Side-chain substitutions in a minibinder against a Criibacterium bergeronii phospholipase

The site on this phospholipase posed a problem of mixed chemistry. Aromatic and aliphatic side chains lay among lysines, an arginine and acidic residues on a largely helical surface, so a binder had to cover nonpolar patches while accommodating the charges beside them.

Target sequence: MIVPTHRLIAHYVYNYIQLKAGISLDKKWFTFGNVLPDVNPYYIKRKHFYCVSFDYVISLINSLENDMDRISMKEFSLRLGIISHYVSDFFCYPHNDRAYFKGRLKEHMQYEYKLHGSFSSIAKWHICDTSFYDLDETQIINSFRKIYLQEGMCIKNDIKFTLDAVSAIGLSLSEAYVEGLDTAVGIAHI

Starting design, a 94-residue minibinder: HSNPFVEESMAIIIKWRLALAAGESPALLRKLKREGLAVIPKAEKKIKEMIAEAKRERKESSDELERLQLQHHIDVLEAMLDTVGFFREEAAEH

The two are predicted to dock like this:
Amino acid sequence: MIVPTHRLIAHYVYNYIQLKAGISLDKKWFTFGNVLPDVNPYYIKRKHFYCVSFDYVISLINSLENDMDRISMKEFSLRLGIISHYVSDFFCYPHNDRAYFKGRLKEHMQYEYKLHGSFSSIAKWHICDTSFYDLDETQIINSFRKIYLQEGMCIKNDIKFTLDAVSAIGLSLSEAYVEGLDTAVGIAHI
Amino acid sequence: HSNPFVEESMAIIIKWRLALAAGESPALLRKLKREGLAVIPKAEKKIKEMIAEAKRERKESSDELERLQLQHHIDVLEAMLDTVGFFREEAAEH
């Protein structure tokens, strides 16, 4: 997905988490995390790895879960944003059919810009699928990817499954973060 | 595509933001902040010049692929410029 699309996803997911759970991420740090892989020279140079692999994204999630009881909301929001960026790209047709798009750079770029132009109209009426909210993050991603690949890769489904998956992951991790802080601080600070 | 000076400057600026988010030592944060502030004026000016040039080239191009590649370049440069702006805001707070 292009940089402006990752920014739109960040704003949608930020608002969704706030609306659904009353949790306010750090909006600036979360948005920065969502675009960081596209503006960091070291990420740009690694871009020809397909291998923002599923295992890499799961390692980012596990690392965040291990650290979340002792990190600031700024750091949590940044790391969640980076996870959001990579999860979003799992639901992008050109990123899933590299064999077809090899040598079709114009078609690839046209697709991503058309996806961006369609984002707001599709996202406006989208109701996030909550079917997998009881699962762990690995199972959430795998469950949405299975359905996404079965239903077919297109602009509408790219946006739909991106919003479903990133919102599910974002909500699950944010609720765990806030629960961890409440336990650590305790009620004695009333 | 990218200018080596802009790439190096972005790496310096981003390193401070990551260290700040990670709660690194005050001494390291001051060092990285000083390094970031030192490169910002030239980096910001160069990024703005590159945006203006890319916008001019896009306006003059009739090749759709070239126009899309230039637009992608502009989008990345604008995100780099936003990163510089965010650095200034965070540096003013710390």
């Amino acid at each position: 997905m292009i940089v402006p699309t990752h920014r739109l996803i960040a704003h949608y997911v930020y608002n969704y988490i706030q609306l659904k759970a009353g949790i306010s991420l750090d909006k600036k740090w979360f948005t920065f995390g969502n675009v960081l892989p596209d503006v960091n020279p070291y990420y740009i140079k690694r871009k020809h790895f397909y291998c923002v692999s599923f295992d890499y994204v799961i390692s980012l999630i596990n690392s965040l879960e291990n650290d979340m009881d002792r990190i600031s909301m700024k750091e949590f929001s940044l790391r969640l944003g980076i996870i959001s960026h990579y999860v979003s790209d799992f639901f992008c047709y050109p990123h899933n059919d590299r064999a077809y798009f090899k040598g079709r750079l114009k078609e690839h770029m046209q697709y991503e810009y058309k996806l961006h132009g369609s984002f707001s109209s599709i996202a406006k009426w989208h109701i996030c699928d909550t079917s997998f909210y009881d699962l762990d993050e690995t199972q959430i991603i795998n469950s949405f990817r299975k359905i996404y690949l079965q239903e077919g890769m297109c602009i509408k489904n790219d946006i739909k499954f991106t919003l479903d998956a990133v919102s599910a992951i974002g909500l699950s991790l944010s609720e765990a973060y806030v629960e961890g802080l409440d336990t650590a601080v305790g009620i004695a600070h009333i | 595509h990218s200018n080596p000076f802009v790439e190096e400057s972005m790496a310096i600026i981003i390193k401070w933001r990551l260290a700040l988010a990670a709660g690194e030592s005050p001494a390291l944060l001051r060092k990285l902040k000083r390094e970031g502030l030192a490169v910002i004026p030239k980096a910001e000016k160069k990024i703005k010049e590159m945006i203006a040039e890319a916008k001019r080239e896009r306006k003059e191009s009739s090749d759709e692929l070239e126009r899309l590649q230039l637009q992608h370049h502009i989008d990345v440069l604008e995100a780099m410029l936003d990163t510089v702006g965010f650095f200034r805001e965070e540096a003013a707070e710390h």

All structures and verdicts here came from computation, and no affinity was measured. The binder met the target through its helices 1 and 3. Substitutions always refer to the binder, and each mutant was made from, and compared with, the running best.

1. M80->R/T83->I was predicted to be advantageous and became the running best. Both positions lay in helix 3. M80 had rested against target V39, whereas arginine hydrogen-bonded to that residue's backbone. Isoleucine kept the contact of T83 with target F32 and also reached V39, plausibly because a wholly nonpolar side chain suited this patch. The two contributions could not be separated.

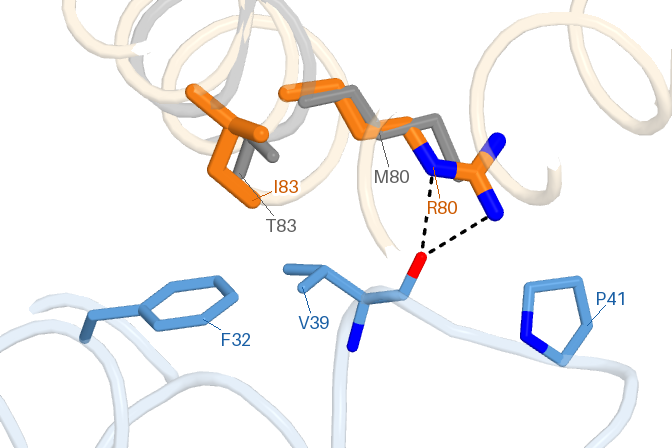
M80->R/T83->I near target F32, V39 and P41, with old side chains gray, new ones orange and target residues blue. Only one of the repeated predictions is pictured each time, with dashes for its possible hydrogen bonds; the description keeps to bonds found in a majority of the models.

2. A22->I/R80->Q was predicted to be damaging. In helix 1, isoleucine pressed against target E75, which alanine had only grazed, while glutamine preserved the hydrogen bond from position 80 to the target V39 backbone. Placing hydrocarbon beside a carboxylate may have been costly, as may losing arginine's charge or reach.

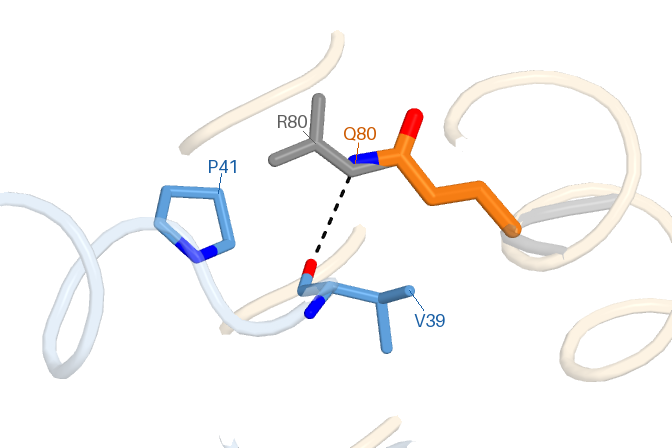
R80->Q beside target V39 and P41.

3. The prediction for A21->N/E64->S was damaging. Asparagine in helix 1 kept alanine's contact with target E75 but lost W29, and binder R17 and L20 lost target F32 and W29, respectively. In helix 3, serine offered only a hydrogen bond to target K106, where glutamate had made a salt bridge and also bonded to Q110. Either substitution could have been responsible.

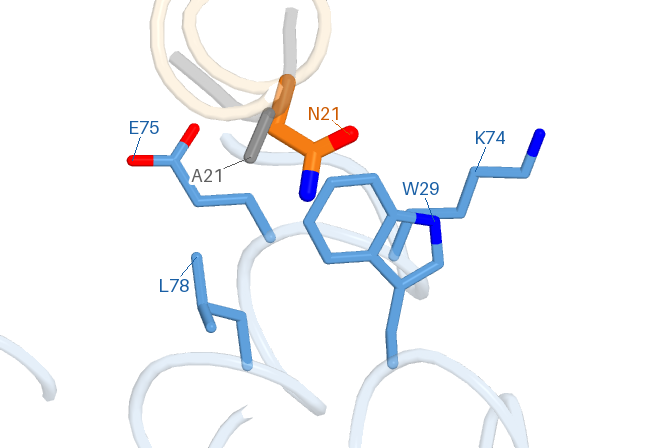
A21->N among target W29, K74, E75 and L78.

4. D75->Y/H94->F was predicted to be damaging. Tyrosine in helix 3 lay against target P4 and Y113 but gave up aspartate's hydrogen bond to Y113. At the binder's C-terminus, phenylalanine lost histidine's faint contact with target K74. Helix 1 also shed contacts with target W29 and F32, and new polar bonds elsewhere, including a salt bridge from binder R17 to target E75, apparently did not compensate.

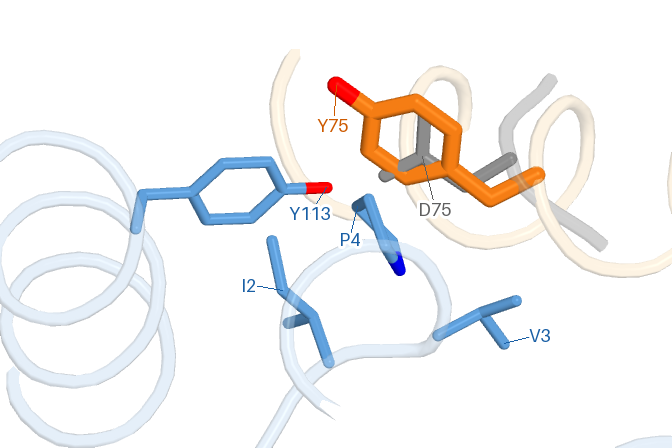
D75->Y near target I2, V3, P4 and Y113.

5. S9->A, in helix 1, was predicted to be damaging. Neither serine nor alanine touched the target consistently, and alanine generally favors helices, so the result had no evident explanation in the contacts.

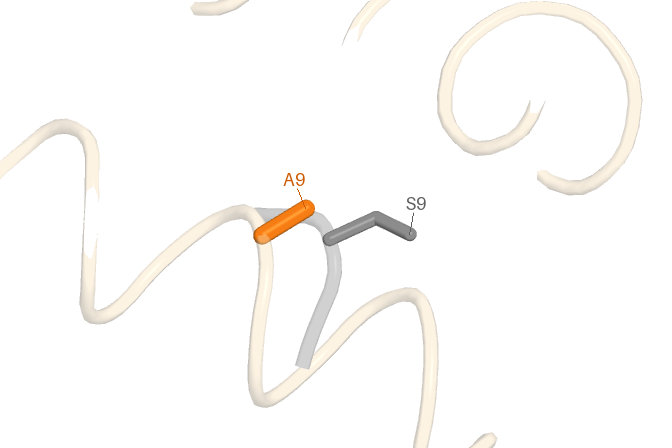
S9->A, with no target residue close enough to be drawn.

6. For L18->Q/V76->E, the predicted effect was damaging. Glutamine in helix 1 lost leucine's light contacts with target L36 and L78. Glutamate in helix 3 leaned on target V39, bringing a negative charge to where valine had skirted V3, V39 and the acidic D38. Binder R17 turned to target E75 and L78, and helix 1 contacts with W29 and F32 lapsed. Polar groups may have fitted poorly in these mostly nonpolar surroundings.

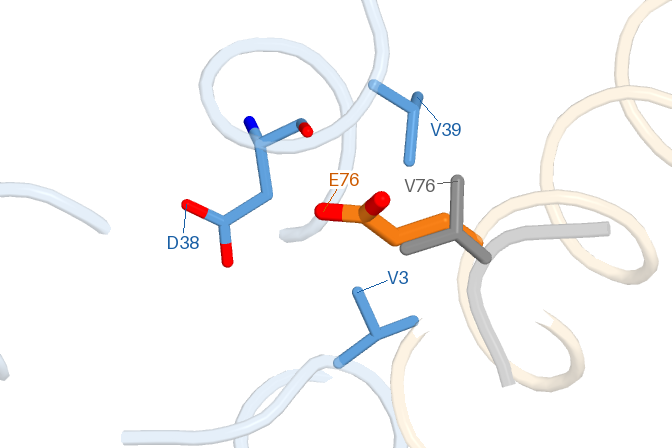
V76->E near target V3, D38 and V39.

7. I14->F/I83->L was predicted to be damaging. Phenylalanine in helix 1 retained target L36 and N40 and reached Y42 and Y43, but left F32. Leucine at position 83 held target F32 and lost V39. Both replacements were hydrophobic, which suggested that shape mattered at one or both positions.

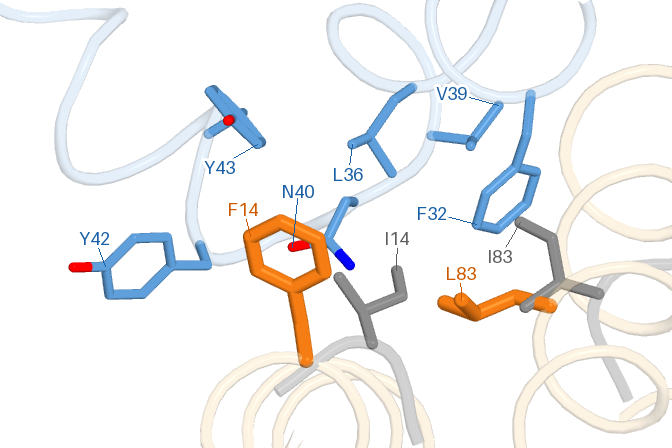
I14->F/I83->L among target F32, L36, V39, N40, Y42 and Y43.

8. Q71->Y, in helix 3, was predicted to be damaging. Both side chains lay against target Y113, so the aromatic ring brought no new partner. The contacts did not reveal why it fared worse.

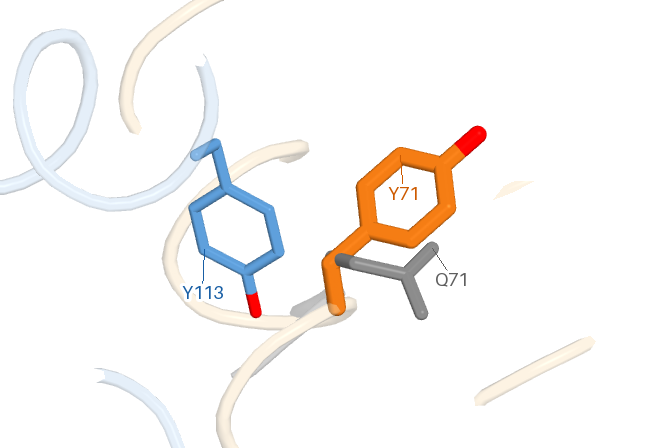
Q71->Y beside target Y113.

9. A22->D/E64->P was predicted to be severely damaging. Aspartate lost alanine's slight contact with target E75 and may have been repelled by it. Proline scarcely reached target K106, forfeiting the salt bridge and the hydrogen bond to Q110, and binder L20 left target W29. Lacking a backbone NH, proline could also have disturbed helix 3, although its effect was not isolated.

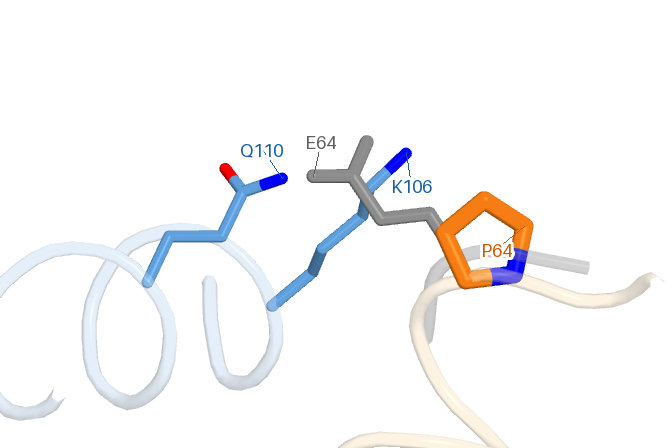
E64->P near target K106 and Q110.

10. A21->L/E64->G was predicted to be tolerated, with no clear change, and was not carried forward. Leucine extended alanine's contacts with target W29 and E75 to K74 and L78, while glycine lost the polar bonds to target K106 and Q110. Either the added packing offset that loss, or E64 contributed little. Binder R17 and L20 lost the same aromatic contacts as in mutant 3, so those losses alone did not dictate the outcome.

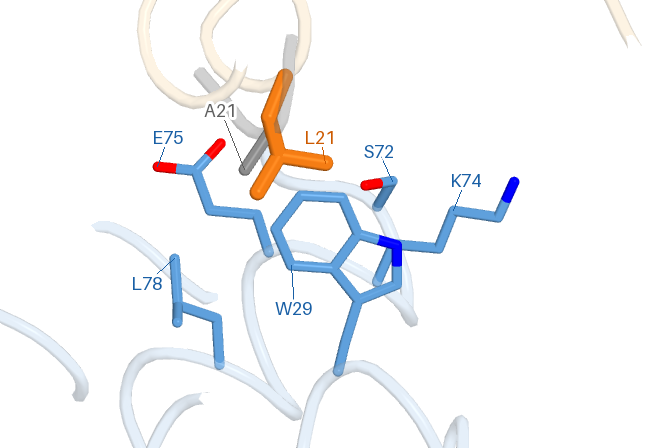
A21->L among target W29, S72, K74, E75 and L78.

11. K15->R was predicted to be tolerated, leaving the running best in place. This helix 1 position kept its positive charge and had no lasting contact with the target before or after, consistent with a neutral result.

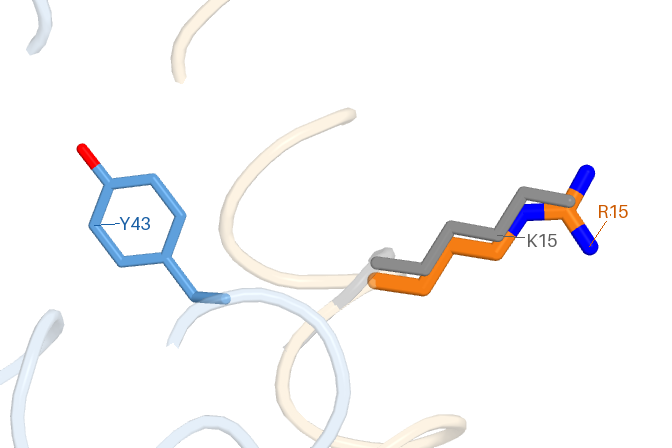
K15->R with target Y43 nearby.

12. I14->L alone was predicted to be damaging. Leucine kept target N40 but exchanged F32 and L36 for Y42 and Y43, and binder R17, L20 and A21 lost aromatic contacts. Binder M10 gained a backbone hydrogen bond to target N40, and binder E93 a salt bridge to target K74, without rescuing the mutant. Since phenylalanine here had also left F32, isoleucine's beta-branched shape probably seated helix 1 better.

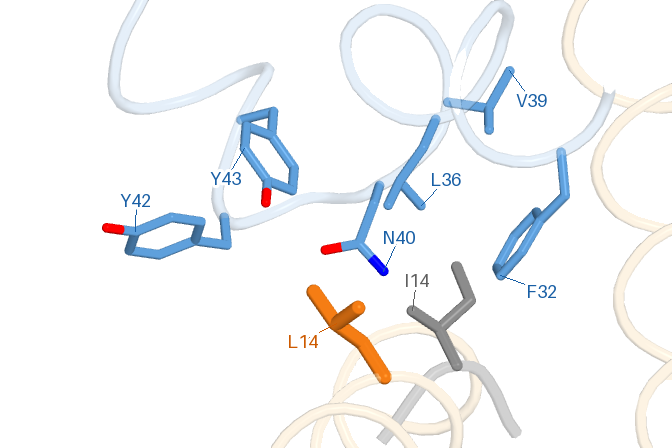
I14->L among target F32, L36, V39, N40, Y42 and Y43.

13. The prediction for E89->S, in helix 3, was neutral, and the running best stood. Serine abolished the salt bridge to target K28 and made no other steady contact. That ion pair seemed dispensable, as is common where water competes for the charges.

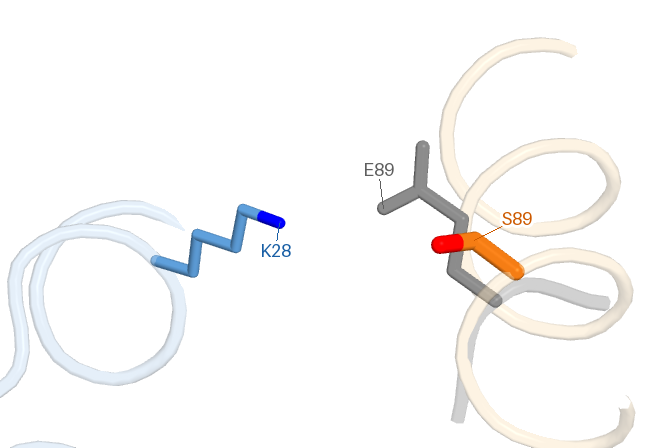
E89->S near target K28.

14. Q71->I/R80->F was predicted to be damaging. Isoleucine, like glutamine, rested on target Y113. Phenylalanine lay against target V39 but could not donate arginine's hydrogen bond to the backbone. That loss may have contributed, although position 71 had already proved sensitive and the bond had not been enough in mutant 2.

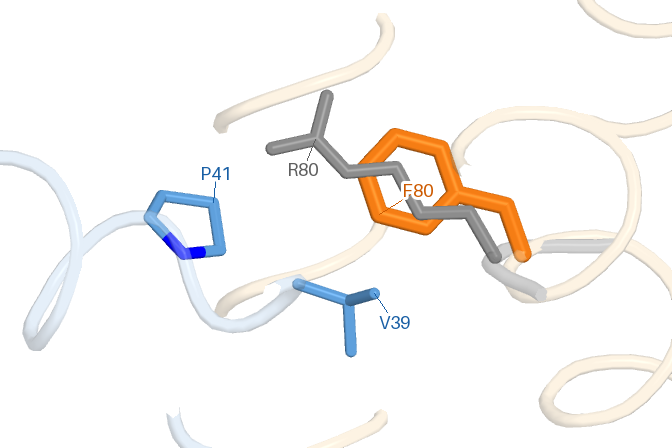
R80->F beside target V39 and P41.

15. R17->L was predicted to be advantageous and joined R80 and I83 in the running best. Leucine in helix 1 contacted target W29 and F32, just as arginine had. The gain therefore probably came from covering the same rings with a compact, nonpolar side chain, without holding a flexible, charged group against them.

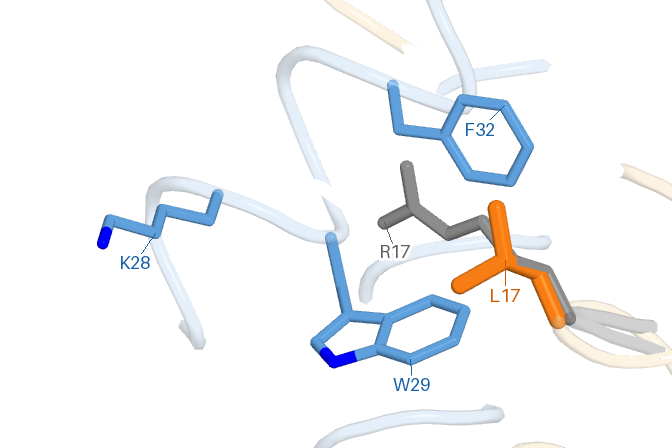
R17->L near target K28, W29 and F32.

16. E7->H was predicted to be tolerated, with no clear gain, and was not retained. Histidine in helix 1 lay against target P41 as glutamate had, and binder D75 gained packing against target Y113. The proline contact apparently did not require a negative charge.

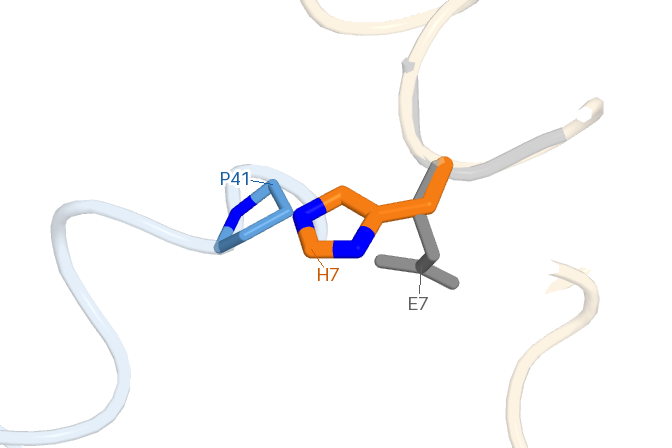
E7->H beside target P41.

The best design overall was mutant 15, carrying R17->L/M80->R/T83->I. It was predicted to be far better than the start, and its interface was modelled with confidence.

Final sequence: HSNPFVEESMAIIIKWLLALAAGESPALLRKLKREGLAVIPKAEKKIKEMIAEAKRERKESSDELERLQLQHHIDVLEARLDIVGFFREEAAEH

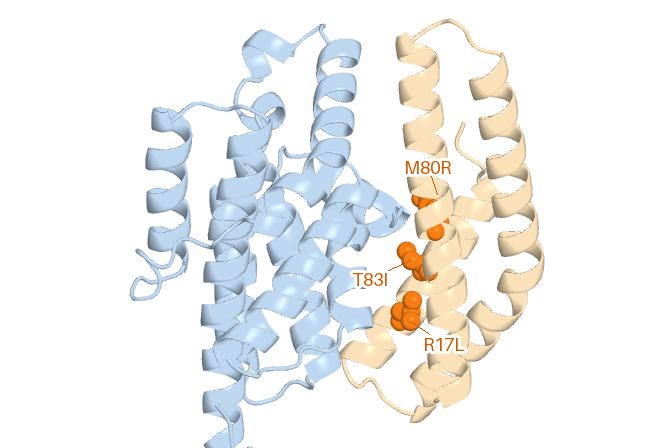
The final complex, with the target pale blue, the binder pale orange and side chains that differ from the start as orange spheres.

The predictions favored nonpolar coverage of target W29, F32, L36 and V39, with the right shape at each position. Binder I14 outperformed leucine, and L17 outperformed arginine. I83 bridged target F32 and V39, and R80 hydrogen-bonded to the V39 backbone, though these two were supported only as a pair. Binder L20, A21 and F86 completed the cover over target W29. A second patch, target L105, M109 and Y113, was met by binder L65, L68 and Q69, which were never varied, and by Q71 and the hydrogen-bonding H72 and D75.

The predictions accepted changes at binder positions 7, 15 and 89, and glycine at 64 when accompanied by leucine at 21. They disfavored tyrosine at 71 and, for unclear reasons, alanine at 9. Paired substitutions gave weaker grounds for avoiding proline at 64, polar side chains at 18, 21 and 76, isoleucine or aspartate at 22, and aromatic rings at 75 and 80. Overall, they favored well-fitted aliphatic side chains on the target's aromatic patch over added bulk or additional salt bridges.